The target is the bacterial UPF0235 protein ENN35_05665.

Target sequence: MLHITEKNGGVIFAVRVLPRSSRSEIAGLHGGALKVRITAAPVEGKANEACVACIADFLGVPKSRVEIIAGSTAKNKRLFVAGMTRTQVESRINDL

Starting nanobody, numbered sequentially along its chain: EVQLVESGGGLVQAGGSLRLSCVASGITDGLRLMAWYRQPPGNERDWVATILGDVAVYADSVKGRFTVSRDNAKNTLYLQMNSLEPEDTATYYCWDHRREIWGQGTLVTVSS

Here is the predicted structure of the unmutated complex.
């Protein structure tokens, strides 16, 4: 189960970034976090851009509504997504 | 040390307008993810609006009447409040999401 906090007019949740994968995709849940595969190497900025893009695409929102609020240099990150509810995120996760 | 100081509150008649300011000190990378909250007398703090970069989202109760903006040159977040109602009476606080700090608040009183 993804742990989702509704706050500040959006949602906060944890992701675990798996770099150097064969494709970008949402790879399921682990330990209350969303696993995110990206093709980019774990080079500063590239991994973050790919993570934001993958999450935005998955949630159906523009990248401008997605922000990494903690762990920008770590594989474990916390993201804020403006203008979404817990129910909306849970609906997308159920479609995995 | 990062500090947030709100100002611009006061007494205004219903239907009036007021602009609040939140000046941030000790921030060198701009005001990227900020929010406004308000605390009506005797009640809990309620979320009002959030700005993330150039994207703003609003609580339903203020949508269409309030606008959040910022001036990065002055490290200042603004809340323009139009068509004020007595229910908007509250102490208004700005919130820095990344640093998890509040300002001291500025009181807005809307008379009927």
């Amino acid at each position: 189960m993804l742990h989702i906090t509704e706050k500040n007019g959006g949602v906060i949740f944890a992701v675990r970034v798996l770099p150097r994968s064969s494709r970008s995709e949402i790879a399921g849940l682990h330990g209350g976090a969303l696993k995110v595969r990206i093709t980019a190497a774990p080079v500063e900025g590239k991994a973050n851009e790919a993570c934001v893009a993958c999450i935005a695409d998955f949630l159906g929102v523009p990248k401008s509504r997605v922000e990494i609020i903690a762990g920008s240099t770590a594989k474990n990150k916390r993201l804020f997504v403006a203008g979404m509810t817990r129910t909306q995120v849970e609906s997308r996760i159920n479609d995995l | 040390e990062v500090q947030l100081v709100e100002s611009g509150g006061g007494l205004v008649q219903a239907g009036g307008s007021l602009r609040l300011s939140c000046v941030a000190s000790g921030i060198t990378d701009g005001l990227r993810l900020m929010a406004w909250y308000r605390q009506p007398p005797g009640n809990e703090r309620d979320w009002v609006a959030t700005i993330l970069g150039d994207v703003a989202v609003y609580a339903d109760s203020v949508k269409g009447r309030f606008t959040v903006s910022r001036d990065n040159a002055k490290n200042t977040l603004y809340l323009q409040m139009n068509s004020l109602e007595p229910e908007d009476t509250a102490t208004y606080y700005c919130w820095d999401h990344r640093r998890e700090i509040w300002g001291q608040g500025t009181l807005v009183t809307v008379s009927s």

All structures and binding outcomes here are computational predictions, and none has been measured.

## Variant 1: R32I

Problem: Comment on whether R32I, in CDR1, favours or disfavours binding to the target.

Solution: It is predicted to disfavour binding. The binder's Arg32 lies against Glu67, on a target strand, and forms a salt bridge with it. Isoleucine is short and uncharged and only grazes that glutamate, so the lost charge pairing is the likely cost. The starting design remains the running best.

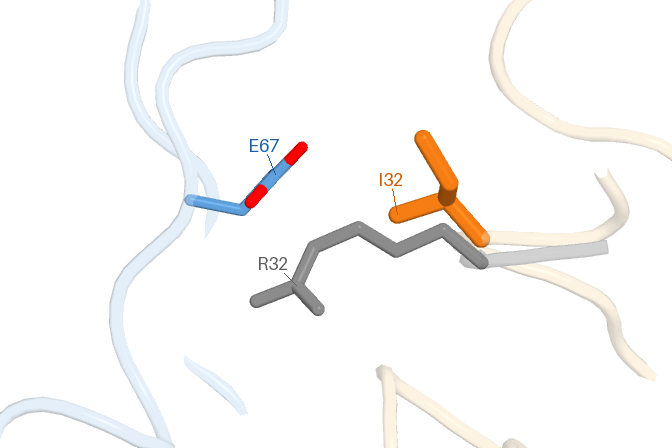
R32I beside the target's Glu67, with the old side chain gray, the new one orange and target residues blue. Dashes in these pictures mark polar contacts in a single prediction; a bond that most other predictions lack is treated as absent in the text.

## Variant 2: L52M

Problem: Could L52M, in CDR2, boost the binder's affinity for the target?

Solution: No, predicted binding falls. The binder's Leu52 rests on the target's Arg65, Glu67 and Phe80, where a helix meets the strands. Methionine keeps these partners and adds Val66, so the contacts do not explain the decline. Its greater flexibility may make it costlier to hold in place.

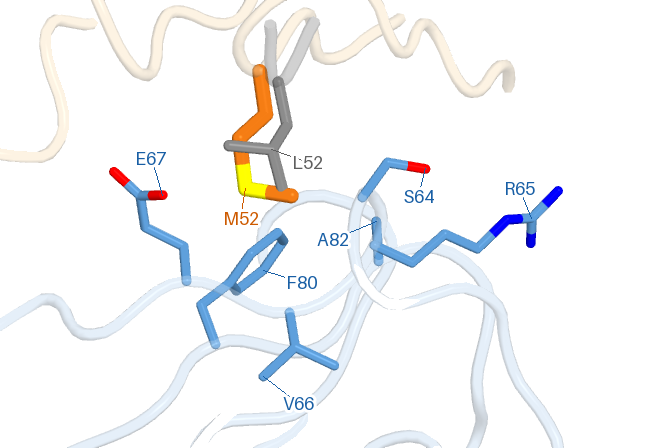
L52M among the target's Arg65, Val66, Glu67 and Phe80.

## Variant 3: R32H

Problem: Would R32H be a step backward for this binder?

Solution: Yes, modelled binding worsens. Histidine makes a hydrogen bond to the target's Glu67 in place of arginine's salt bridge and packing. Being shorter and mostly neutral, it is probably a poorer partner for the carboxylate.

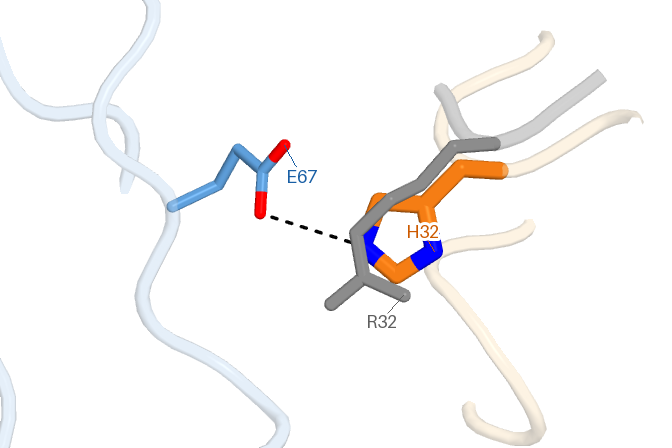
R32H next to the target's Glu67.

## Variant 4: L52K

Problem: Is the L52K variant predicted to strengthen or weaken binding?

Solution: It is predicted to weaken it greatly. No reliable bound arrangement emerges, so the new contacts are unknown. Although the target's Glu67 is nearby, lysine would also bring a positive charge close to Arg65 and the nonpolar ring of Phe80, which plausibly suit leucine better.

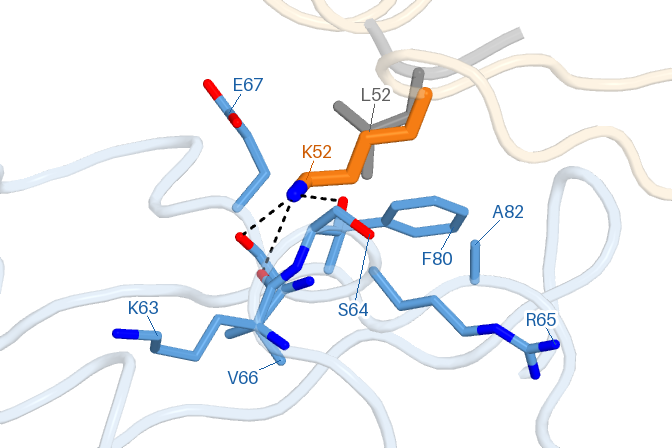
L52K near the target's Arg65, Glu67 and Phe80.

## Variant 5: L33Y and T50R

Problem: Comment on whether L33Y in CDR1, together with T50R in CDR2, favours or disfavours binding.

Solution: The pair strongly disfavours predicted binding, and the complex cannot be modelled with confidence. In the running best, the binder's Leu33 and Thr50 both touch the target's Phe80, and Thr50 hydrogen-bonds to the backbone of Asn8 in a target loop. Larger side chains may crowd this area, but the blame cannot be assigned to either mutation.

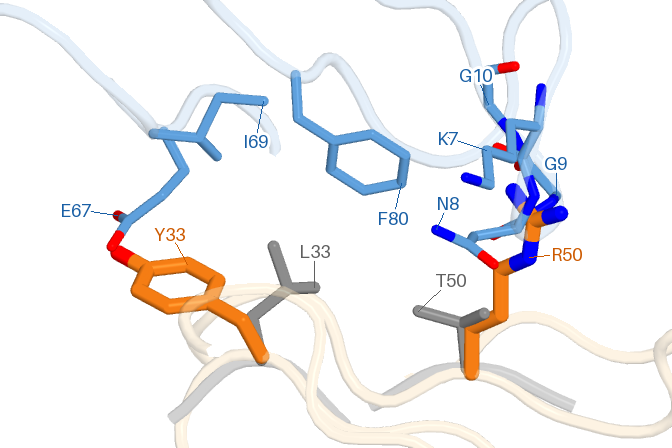
L33Y and T50R laid onto the earlier design's pose, near the target's Asn8, Gly9, Glu67 and Phe80.

## Variant 6: L33I

Problem: Could L33I raise the binder's affinity?

Solution: No, computed binding drops sharply. Isoleucine keeps leucine's contact with the target's Phe80 and also reaches Glu67, so the contacts give no clear reason. The two side chains are the same size, which suggests that branching next to the backbone may fit poorly here.

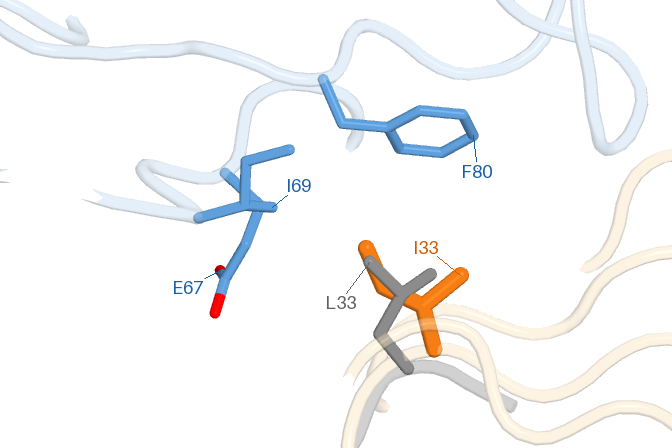
L33I with the target's Glu67, Ile69 and Phe80.

## Variant 7: L52Y and H97L

Problem: Would L52Y, combined with H97L in CDR3, set this binder back?

Solution: Yes, predicted binding worsens. The binder's Tyr52 keeps the target's Arg65 but exchanges Glu67 and Phe80 for Ala82, while the binder's Val55 leaves Ser64. In CDR3, His97 hydrogen-bonds to the target's Asn8 and touches Ile69, whereas Leu97 rests against Asn8 and Phe80. The bulky tyrosine may displace CDR2, though the two effects cannot be separated.

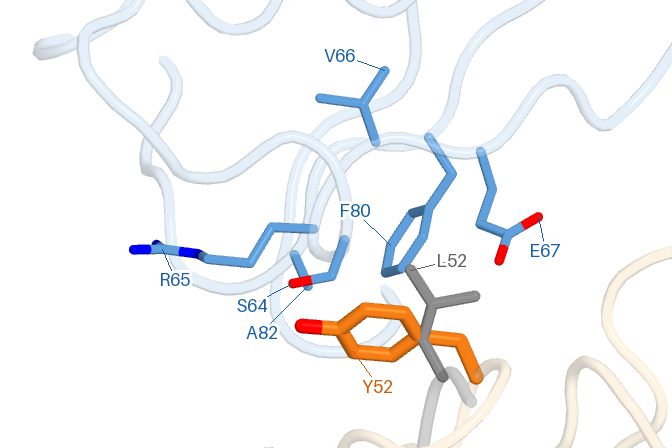
L52Y near the target's Ser64, Arg65, Glu67, Phe80 and Ala82.

## Variant 8: L33T and L52T

Problem: Are L33T and L52T together predicted to strengthen or weaken binding?

Solution: They are predicted to weaken it severely, leaving no dependable model of the complex. Both binder leucines contact the target's Phe80 in the running best. Smaller, more polar threonines may cover that ring poorly, although either mutation could be responsible.

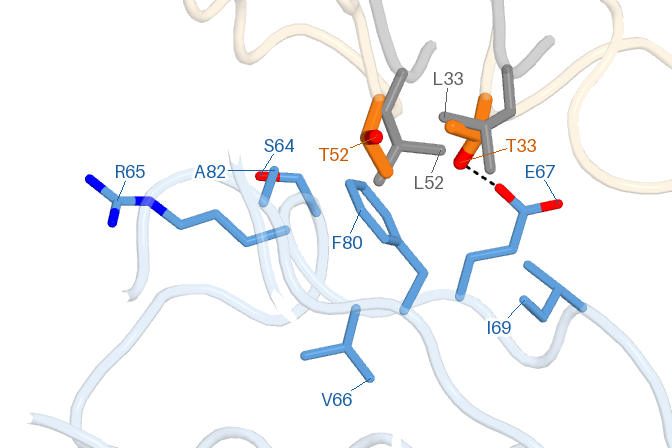
L33T and L52T around the target's Arg65, Glu67, Ile69 and Phe80.

## Variant 9: L52R

Problem: Comment on whether L52R favours or disfavours binding.

Solution: It heavily disfavours binding in the prediction, and the binder finds no convincing placement. As with lysine, a long cationic side chain replaces the leucine that lies on the target's Arg65, Glu67 and Phe80. Together the two results suggest that positive charge is unwelcome at this spot.

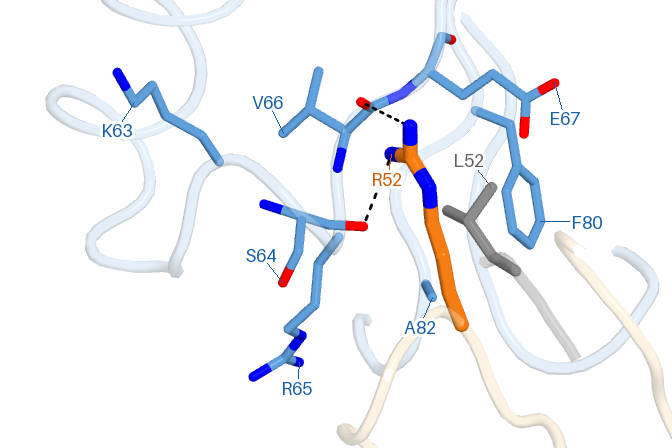
L52R near the target's Arg65, Glu67 and Phe80.

## Variant 10: V57I and H97D

Problem: Could V57I in CDR2, paired with H97D, boost affinity?

Solution: No, binding is expected to be far weaker, and the bound arrangement is uncertain. The binder's Val57 only skims the target's Gly9, Ala82 and Gly83, while His97 engages Asn8 and Ile69. Placing a charged aspartate beside nonpolar Ile69 could be costly, but an effect of V57I cannot be excluded.

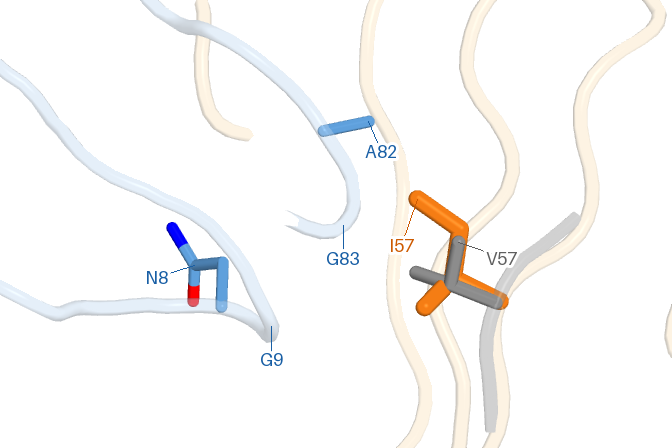
V57I laid onto the earlier design's pose, near the target's Asn8, Gly9, Ala82 and Gly83.

## Variant 11: A35R

Problem: Would A35R, in CDR1, be a step backward?

Solution: Yes, a large one in the prediction. The binder's Ala35 scarcely reaches the target's Asn8, whereas arginine presses against it. The binder's His97 then hydrogen-bonds to the backbone of Ile69 instead of to Asn8, and Val55 loses Ser64. Although the binder's Leu52 gains Val66 and its Val57 gains Gly9, the long arginine appears to disturb the fit around Asn8.

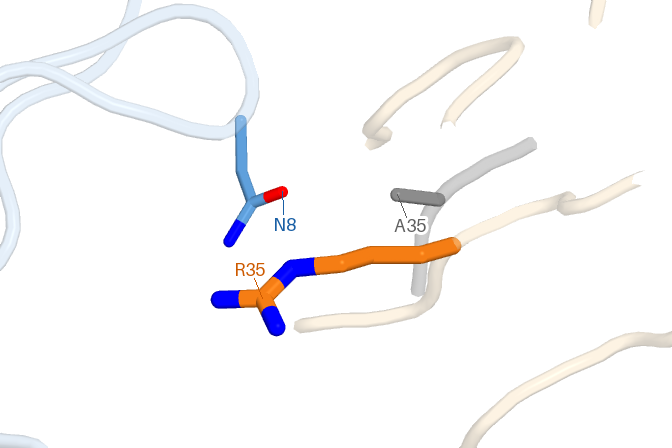
A35R beside the target's Asn8.

## Variant 12: T50W

Problem: Is the T50W variant predicted to strengthen or weaken binding?

Solution: It is predicted to weaken it markedly, with no trustworthy pose. The binder's Thr50 is small enough to touch the target's Phe80 while hydrogen-bonding to the Asn8 backbone. Tryptophan removes the hydroxyl and is probably too large for the space.

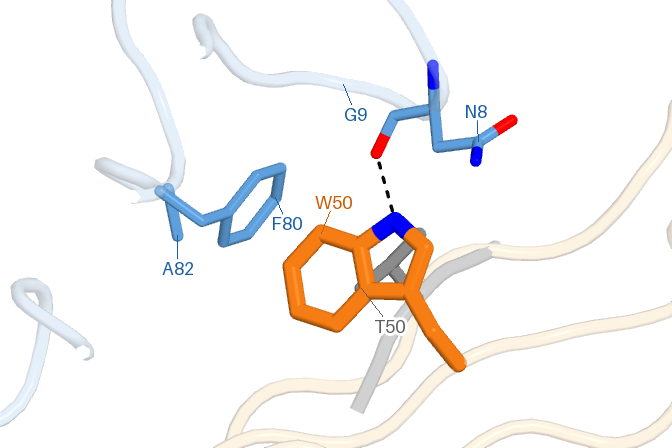
T50W near the target's Asn8, Gly9, Phe80 and Ala82.

## Variant 13: H97F

Problem: Comment on whether H97F favours or disfavours binding.

Solution: It is predicted to favour binding. Phenylalanine gives up histidine's hydrogen bond to the target's Asn8 and its contact with Ile69, and lies against Asn8 and Phe80 instead. Elsewhere, the binder's Glu100 forms a salt bridge with the target's Arg78, Leu33 reaches Glu67, and Leu52 slips off Phe80. Nonpolar packing and the new charge pair may outweigh the losses. This variant becomes the running best.

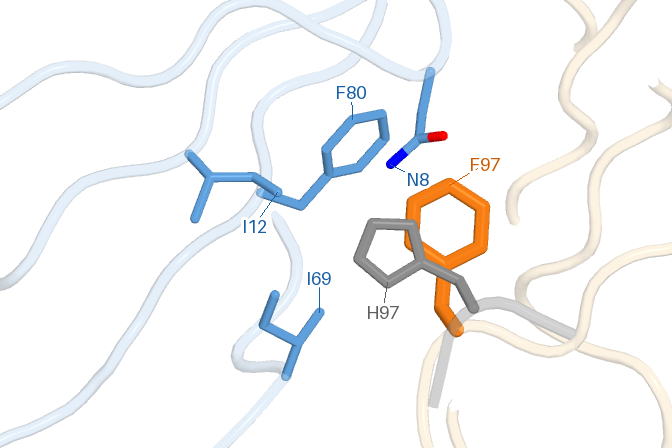
H97F among the target's Asn8, Ile12, Ile69 and Phe80.

## Variant 14: L33F

Problem: Could adding L33F boost the affinity of the running best?

Solution: No, modelled binding declines. Phenylalanine retains the target's Glu67 and Phe80 and adds Ile69, while the binder's Leu52, Val55 and Val57 gain Phe80, Arg65 and Gly9, respectively. However, the binder's Phe97 loses Phe80, and its Trp47 and Arg98 lose hydrogen bonds to the backbones of Asn8 and Ile68. The added ring may compete with Phe97 for room.

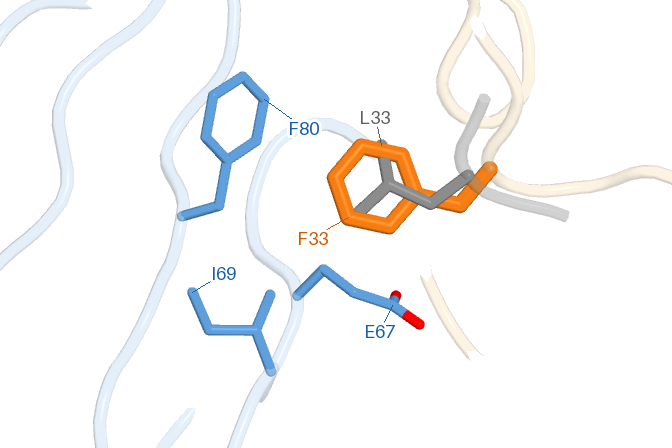
L33F with the target's Glu67, Ile69 and Phe80.

## Variant 15: L33N

Problem: Would L33N be a step backward for the running best?

Solution: Yes, predicted binding is much worse, and the binder's placement is unresolved. Leu33 lies on the target's Glu67 and Phe80. Asparagine is similar in size but polar, and its amide may be shielded from water there without finding a suitable partner.

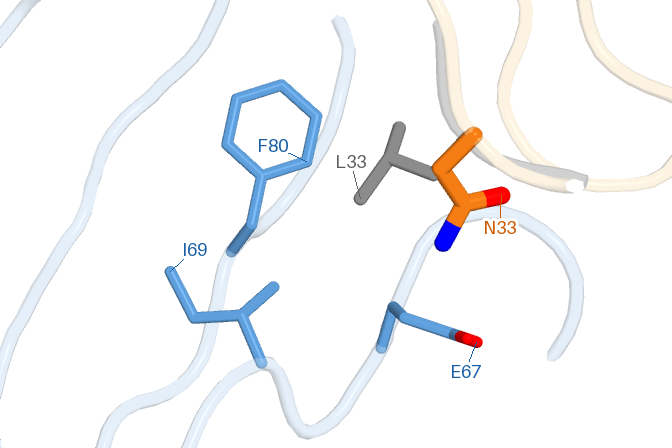
L33N laid onto the earlier design's pose, near the target's Glu67, Ile69 and Phe80.

## Variant 16: R32K

Problem: Is the R32K variant predicted to strengthen or weaken binding?

Solution: Neither; predicted binding stays about the same. Lysine preserves both the packing and the salt bridge with the target's Glu67. The binder's Val57 gains Gly9, while Val55 loses Ser64 and Trp47 loses its hydrogen bond to the Asn8 backbone. Set beside isoleucine and histidine, this suggests that a long, positive side chain is what matters. The running best keeps Arg32.

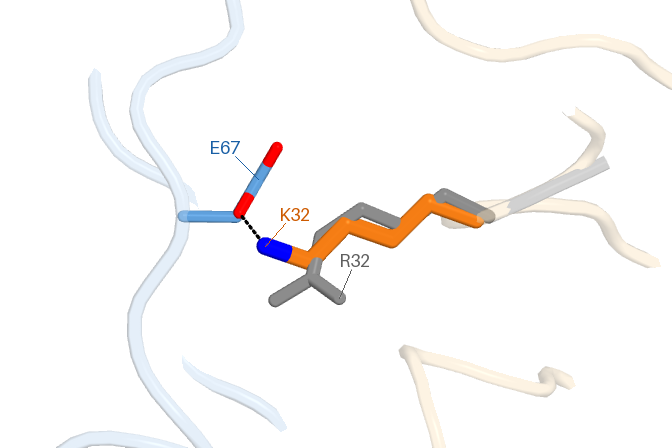
R32K beside the target's Glu67.

## Variant 17: L33A and F97V

Problem: Comment on whether L33A together with F97V favours or disfavours binding.

Solution: The pair favours predicted binding. The binder's Ala33 leaves the target's Phe80 and only brushes Glu67, while Val97 keeps Asn8 and trades Phe80 for Ile69. The binder's Trp95 gains a hydrogen bond to Asn8. Its Arg98 settles on Ile69, giving up a salt bridge with Glu67 and the hydrogen bond to the Ile68 backbone. Smaller side chains may let CDR3 sit better, but neither mutation can be credited alone. Both enter the running best.

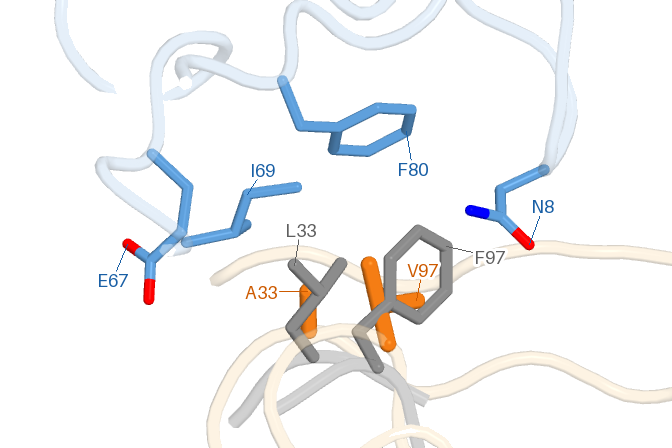
L33A and F97V near the target's Asn8, Glu67, Ile69 and Phe80.

## Variant 18: V97I

Problem: Could V97I boost the affinity of the running best?

Solution: Yes, computed binding improves. Isoleucine stays against the target's Asn8 but no longer contacts Ile69 as valine does, so the contacts do not account for the gain. The extra carbon may simply fill the space more snugly. This variant becomes the running best.

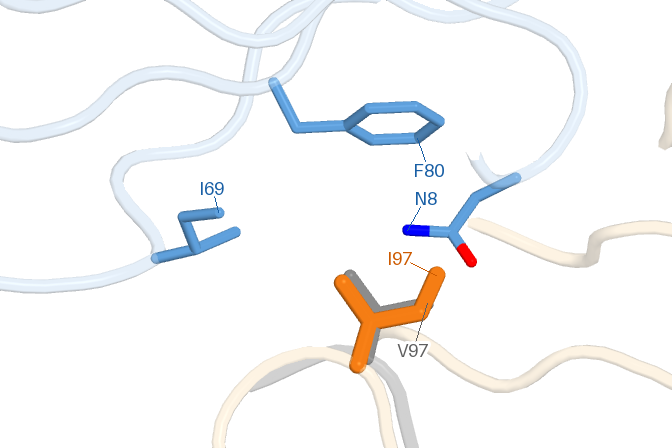
V97I near the target's Asn8, Ile69 and Phe80.

## The resulting design

Variant 18 is the best overall, differing from the start by L33A and H97I. It is predicted to bind far better than the starting design, and its interface is modelled with confidence.

Final sequence: EVQLVESGGGLVQAGGSLRLSCVASGITDGLRAMAWYRQPPGNERDWVATILGDVAVYADSVKGRFTVSRDNAKNTLYLQMNSLEPEDTATYYCWDIRREIWGQGTLVTVSS

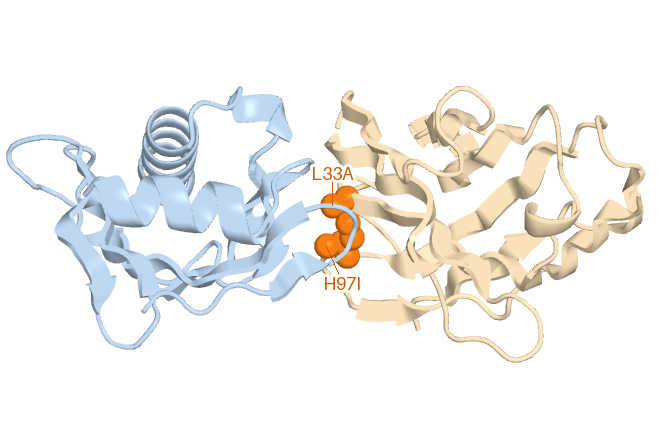
The whole final complex, with the target pale blue, the binder pale orange and the side chains changed from the start as orange spheres.

## What this target wants from a binder

The predictions favour a binder that surrounds the target's Asn8 loop and covers the neighbouring strands. The binder's Tyr37, Thr50 and Trp95 hydrogen-bond to Asn8, while Trp47 and Ile97 lie against it. Across the strands and helix, its Leu52 covers Arg65, Glu67 and Phe80, Val55 meets Ser64, and Arg98 rests on Ile69. Salt bridges join the binder's Arg32 to Glu67 and its Glu100 to Arg78. Of these binder positions, only 32, 50, 52 and 97 are tested by mutation.

Position 32 does best with a long positive side chain, either arginine or lysine. Position 52 prefers leucine to every alternative tried, and positions 35 and 50 favour their small alanine and threonine. Position 97 favours a nonpolar residue, with isoleucine in the best design. Alanine suits position 33, at least alongside valine or isoleucine at 97.

The predictions argue against losing the charge at 32, adding positive charge at 52, putting bulky residues at 35 or 50, and using isoleucine, phenylalanine or asparagine at 33. They favour a good fit around the target's Asn8 and Phe80 over simply adding contacts.